# Side-chain swaps in an antibody Fv against arsenate reductase

The target was a Haloferacaceae arsenate reductase (glutaredoxin). The modelled site spanned charged helical surfaces and an adjoining loop.

Target sequence: MVDYVKLGFVCVQNAGRSQMSVAFAKRERKERGLEDKVEVLTGGTHPADEVHPEVVEAMQEVGIDISTQEPQEVSTGELNECDVVATMGCSTLELDADVEVRDWALDDPHGQDMETVRAIRDEIEQRVTDLFDEYVSE

Starting Fv: VH: EVQLVESGAEVKKPGSSVKVSCKASGGTFRDFVLSWVRQAPGQGLEWMGRIIIKFGDTRYAQKFQGRVTITADESTSTAYMELSSLRSEDTAVYYCAREVPLDNEFYIYYWGQGTTVTVSS VL: QSALTQPASVSGSLGQSVTISCTGTSSDVRKIAYVSWYQQHPGKAPNLMIYDTNRASGVSNRFSGSKSGNTASLTISGLQAEDEADYYCSSLLPSGDFVFGGGTKLTVL

All structures and binding effects described here were computed, not measured. Numbering is sequential along each chain. Binder residues carry the label VH or VL, and unlabelled residues belong to the target.

At the start, VH lay against helical Glu57, Gln60 and Glu61 and the loop from Gly63 to Asp65, while VL mainly faced Arg27 and Lys30. This design was the first running best.

## Aromatic contacts with the helices

For the VH p.Phe55Arg variant, predicted affinity fell sharply relative to the running best. The original CDR-H2 ring had rested against Glu57, and the variant yielded no reliable complex. Arginine could in principle pair with glutamate, so the ring's packing probably mattered more than an opposite charge.

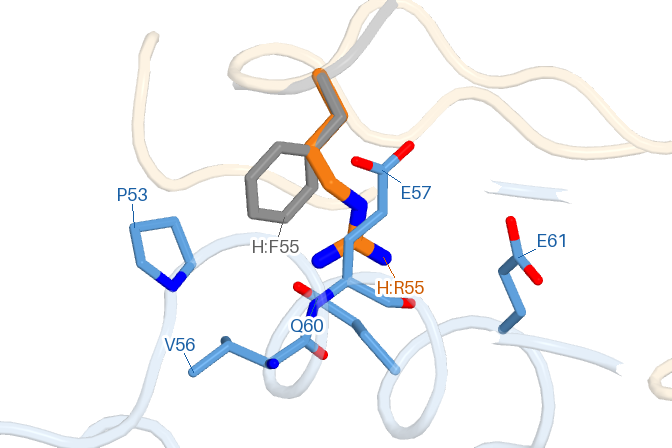
VH p.Phe55Arg is overlaid on the earlier pose near Glu57 and Gln60, with the old side chain gray, the new one orange and target residues blue. The close-ups each come from a single predicted structure, whose polar contacts are dashed; the text counts only contacts that most of the models share.

Computed affinity following VL p.Ala33Leu and VL p.Tyr34Leu turned out much lower. VL Ala33 had grazed Glu31, and VL Tyr34 had lain against Arg27 and Lys30. No dependable pose remained. Losing a flat ring beside those long basic side chains may have hurt, but neither swap was tested alone.

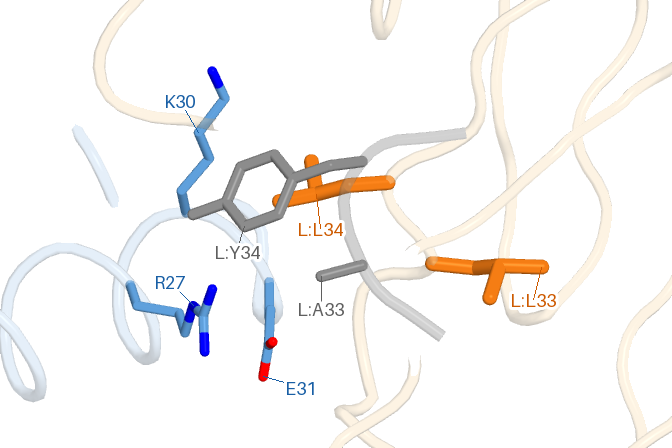
VL p.Ala33Leu and VL p.Tyr34Leu are overlaid on the earlier pose beside Arg27, Lys30 and Glu31.

## VH around Gln60 and the target loop

Against the running best, VH p.Leu102Phe was predicted to make a far poorer binder. This CDR-H3 leucine had no consistent target contact, yet the variant could not be placed with confidence. The contacts did not explain the loss.

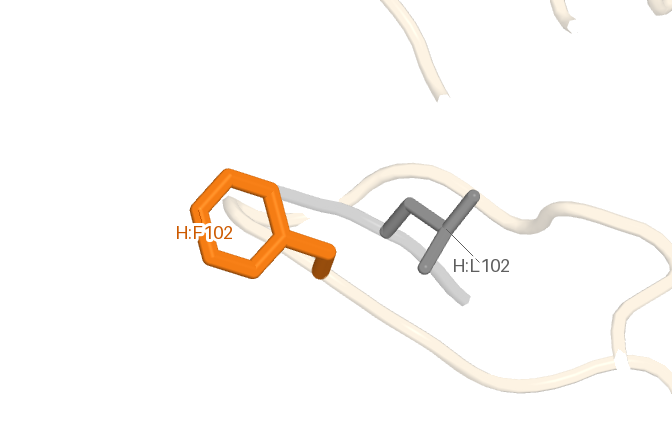
VH p.Leu102Phe appears with no target residue near enough to draw.

Judged against the running best, the VH p.Phe106Trp variant's modelled hold was far looser. VH Phe106 had nestled against Gln60, Gly63 and Asp65, its backbone hydrogen-bonded to that of Gly63. Tryptophan gave no convincing pose, perhaps because its double ring prevented so close an approach.

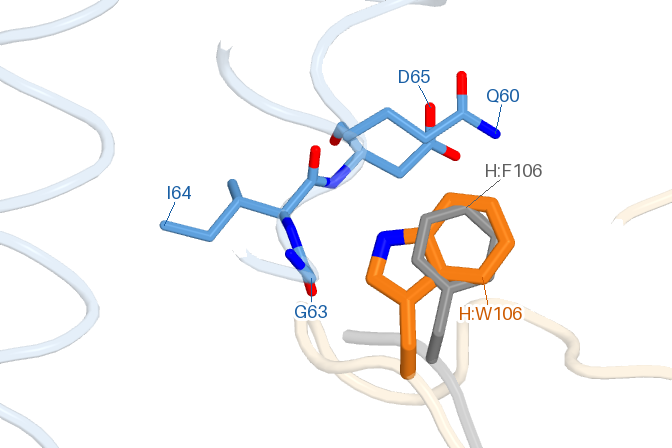
VH p.Phe106Trp is overlaid on the earlier pose beside Gln60, Gly63 and Asp65.

The VH p.Phe106Tyr variant was predicted to be much less able to bind. It too lacked a reliable pose. Tyrosine adds only a hydroxyl, which suggested little tolerance for extra length or polarity against the loop.

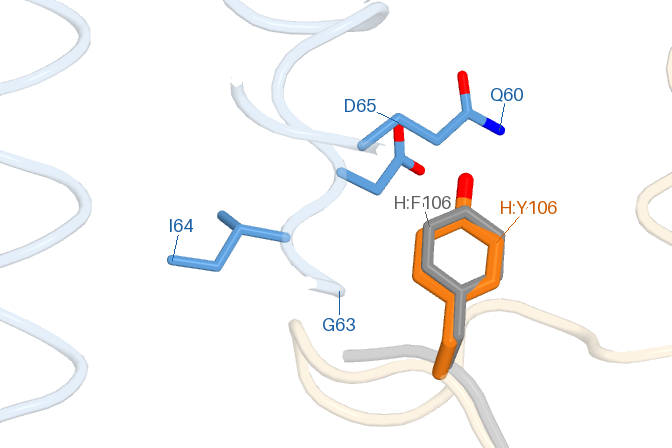
VH p.Phe106Tyr is overlaid on the earlier pose near Gly63, Ile64 and Asp65.

Modelling VH p.Ile52Ser suggested poorer binding. The CDR-H2 isoleucine had leaned on Gln60. In a different pose, serine instead touched Glu31 and hydrogen-bonded to its backbone. The small polar residue may have offered too little surface to keep the original arrangement.

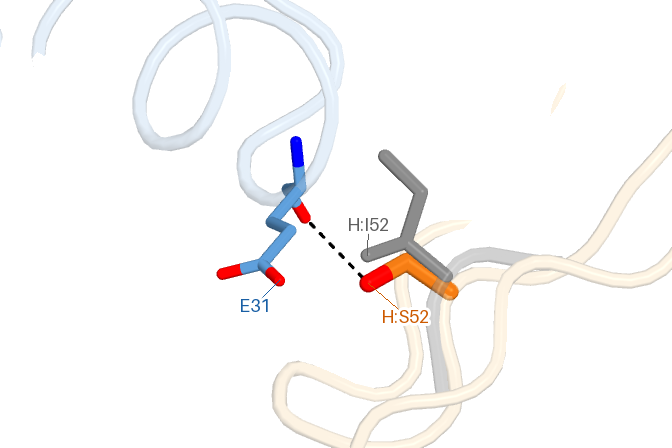
VH p.Ile52Ser appears beside Glu31, with the old binder overlaid on the new pose.

For the VH p.Ile52Tyr variant, expected affinity dropped steeply. No trustworthy pose emerged to show whether the Gln60 contact survived. Together with serine, this pointed to a position suited to a medium-sized nonpolar residue.

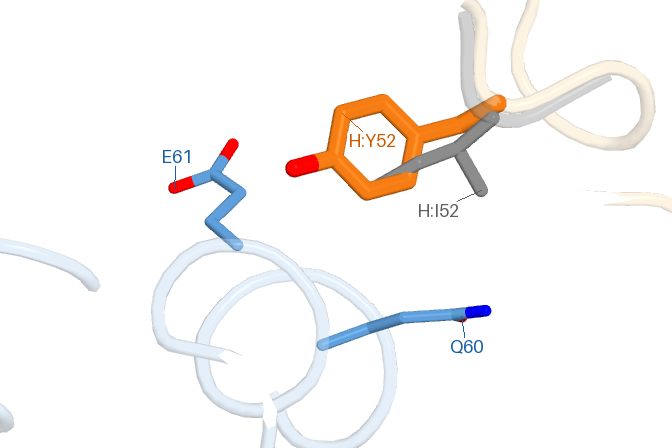
VH p.Ile52Tyr is overlaid on the earlier pose beside Gln60 and Glu61.

Predicted affinity following VH p.Asn104Ser came out far lower. The asparagine had shared a backbone-to-backbone hydrogen bond with Asp65, and the variant had no settled placement. Serine has the same backbone atoms, so that bond alone did not explain the result.

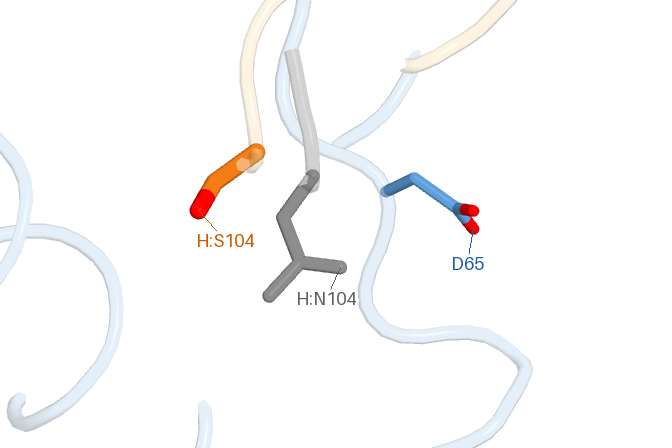
VH p.Asn104Ser is overlaid on the earlier pose next to Asp65.

## VL and the surface around Glu31

Against the running best, VL p.Lys31Arg with VL p.Pro94Arg was predicted to make a better binder. The old residues had only brushed Glu31 and Val62, respectively. VL Arg31 formed a salt bridge with Glu31, despite lying near the positive Arg27, while VL Arg94 bridged to Glu28, Glu31 and Glu125. VL Tyr34 also gained contact with Glu31. Pairing with this acidic cluster plausibly helped, although neither swap could be credited alone. Both were carried forward.

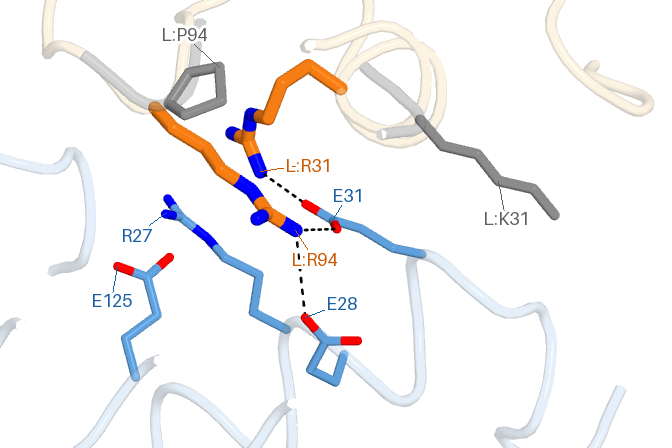
VL p.Lys31Arg and VL p.Pro94Arg appear with Arg27, Glu28, Glu31 and Glu125.

## From Gly63 to Arg27 and Lys30

Judged against the new running best, the VH p.Phe106Leu variant's predicted hold was far firmer. Phenylalanine had by then touched Gln60, Gly63, Ile64 and Asp65 without its backbone bond to Gly63. Leucine restored that bond and lay against Gly63 and Asp65. Elsewhere, VH Phe55 gained contact with Pro53 and Val56, and VH Asp57 with Glu57, while VH Asn104 lost a hydrogen bond to Asp65 and VL Arg94 its bridge to Glu28. A smaller nonpolar side chain probably let the backbones meet more comfortably, consistent with the losses for larger rings. The swap was kept.

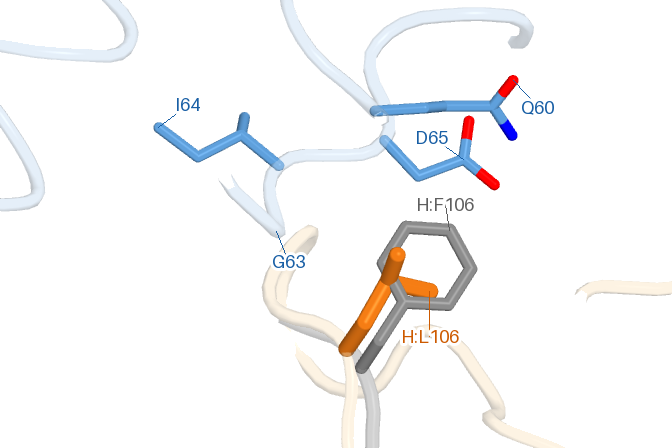
VH p.Phe106Leu appears with Gln60, Gly63, Ile64 and Asp65.

The variant combining VL p.Ala33Thr and VL p.Asp52Lys was expected to be far less able to bind. VL Ala33 had contacted Lys30 and Glu31, and VL Asp52 had formed a salt bridge with Lys30. No credible complex emerged. Turning that attraction into repulsion was a likely cause, though threonine may have contributed.

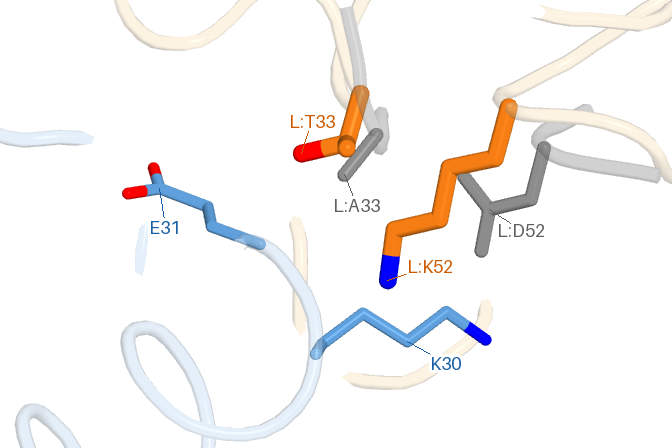
VL p.Ala33Thr and VL p.Asp52Lys appear beside Lys30 and Glu31.

Modelling VH p.Glu105Ile suggested better binding. Glutamate had formed a salt bridge with Arg27, whereas isoleucine merely skimmed Gly63 and Ile64. However, VH Asn104 regained its hydrogen bond to the Asp65 backbone, and VL Arg94 settled against Arg27 despite their like charges. VH Phe55 lost contact with Pro53 and Val56, and VH Asp57 with Glu61. The benefit may have been indirect, through the seating of CDR-H3. This variant became the running best.

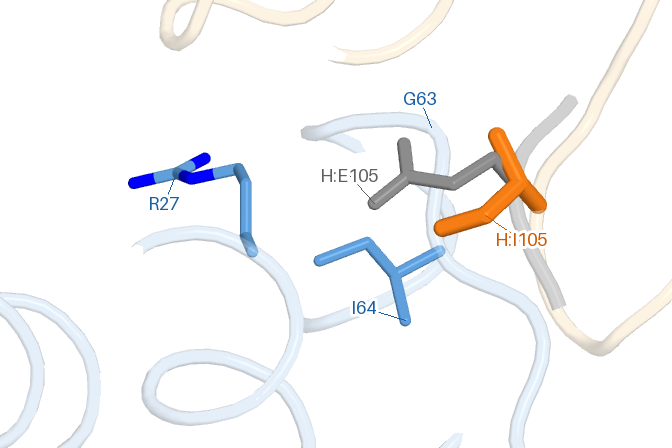
VH p.Glu105Ile appears with Arg27, Gly63 and Ile64.

## Positions across VH and VL

For the variant pairing VH p.Phe55Lys with VL p.Ala33Lys, computed affinity fell a long way. VL Lys33 made a salt bridge with Glu31, but VH Lys55 kept no steady contact where the ring had met Glu57. The pose shifted, costing VH Asp57 its packing against Glu57, VL Asp52 its packing against Lys30, and framework VL Lys67 its hydrogen bond to the Lys30 backbone. The new bridge apparently could not compensate.

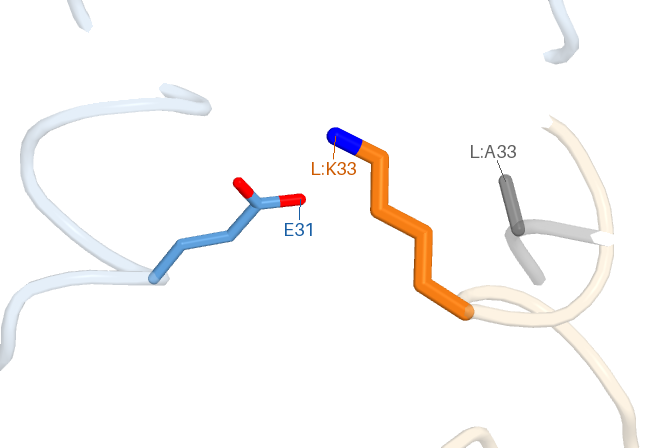
VL p.Ala33Lys appears beside Glu31, with the old binder overlaid on the new pose.

Predicted affinity following VH p.Pro101Arg and VL p.Gly96Val turned out much lower. The proline had rested on Asp65, and the glycine had lightly touched Glu61, Val62 and Gly63. The variant had no reliable pose. Proline restricts a backbone and glycine permits unusual turns, so either swap could have distorted its loop.

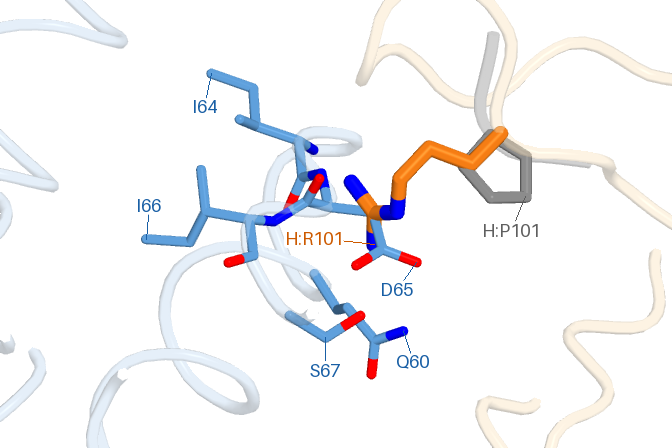
VH p.Pro101Arg is overlaid on the earlier pose near Gln60, Asp65 and Ile66.

Against the running best, VH p.Phe55Tyr with VL p.Ala33Asn was predicted to leave binding about unchanged. Tyrosine preserved the ring's contact with Glu57. Asparagine still touched Glu31 but traded Lys30 for a hydrogen bond to the Arg27 backbone. VH Asp57 gained contact with Glu61 and a salt bridge with Arg118, while VL Lys67 lost its bond to Lys30. Gains and losses seemed to cancel, and neither swap was kept.

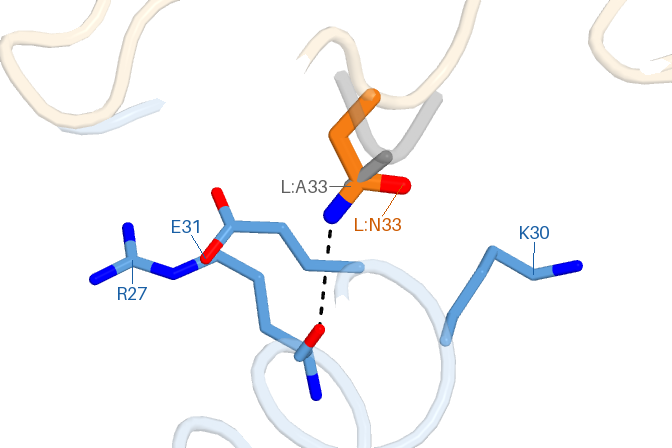
VL p.Ala33Asn appears with Arg27, Lys30 and Glu31.

## CDR-H1 and CDR-H3

The VH p.Val33Leu variant's modelled hold was neither appreciably firmer nor looser. Valine had scarcely reached Gln60, whereas the longer leucine pressed against it. VH Phe55 gained contact with Pro53 and VH Asp57 with Glu61, but VL Asp52 lost its packing against Lys30. The added contact brought no evident benefit, so valine stayed.

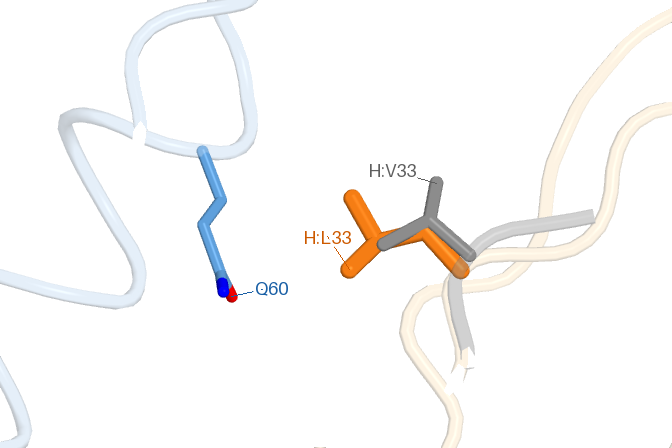
VH p.Val33Leu appears next to Gln60.

The VH p.Leu106Asp variant was predicted to be far less able to bind. Aspartate formed a salt bridge with Lys30 but gave up leucine's backbone bond to Gly63 and its packing against Gly63 and Asp65. VH Ile52 also lost contact with Glu61, while VH Phe55 reached Val56. An ion pair appeared to be a poor substitute for a close fit to the loop.

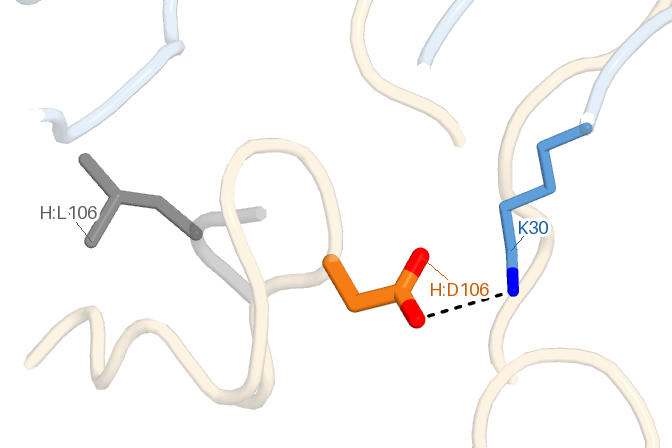
VH p.Leu106Asp appears beside Lys30, with the old binder overlaid on the new pose.

## The whole interface

The overall best design carried VL p.Lys31Arg, VL p.Pro94Arg, VH p.Phe106Leu and VH p.Glu105Ile. It was predicted to bind far better than the start, with a confidently modelled interface.

Final Fv: VH: EVQLVESGAEVKKPGSSVKVSCKASGGTFRDFVLSWVRQAPGQGLEWMGRIIIKFGDTRYAQKFQGRVTITADESTSTAYMELSSLRSEDTAVYYCAREVPLDNILYIYYWGQGTTVTVSS VL: QSALTQPASVSGSLGQSVTISCTGTSSDVRRIAYVSWYQQHPGKAPNLMIYDTNRASGVSNRFSGSKSGNTASLTISGLQAEDEADYYCSSLLRSGDFVFGGGTKLTVL

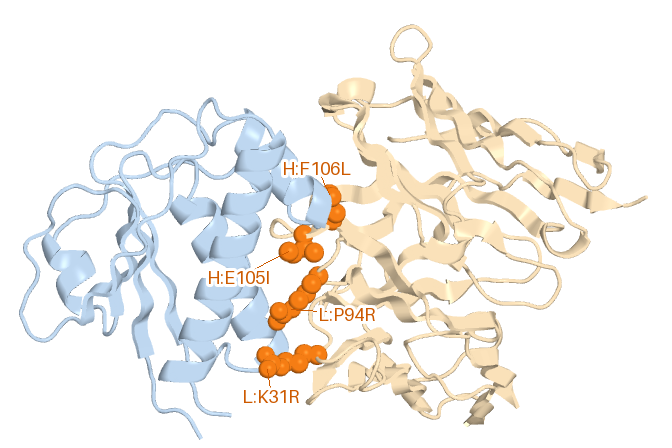
The final complex shows the target in pale blue, the binder in pale orange and the changed side chains as orange spheres.

At the target loop, the predictions favored a close backbone fit, with VH Leu106 bonded to Gly63 and VH Asn104 to Asp65, beside VH Pro101. VH position 106 did best with a compact nonpolar side chain, and isoleucine outranked glutamate at VH position 105. Along the neighboring helix, they favored medium-sized, nonpolar VH Ile52 and an aromatic ring at VH position 55.

On the VL side, the favored designs matched local charge. VL Arg31 and VL Arg94 together engaged Glu28, Glu31 and Glu138, VL Asp52 paired with Lys30, and VL Tyr34 covered Arg27 and Lys30.

The predictions argued against larger rings or an acid at VH position 106, against phenylalanine at VH position 102 or serine at VH position 104, and against trading the packing of VH Phe55 for a positive charge.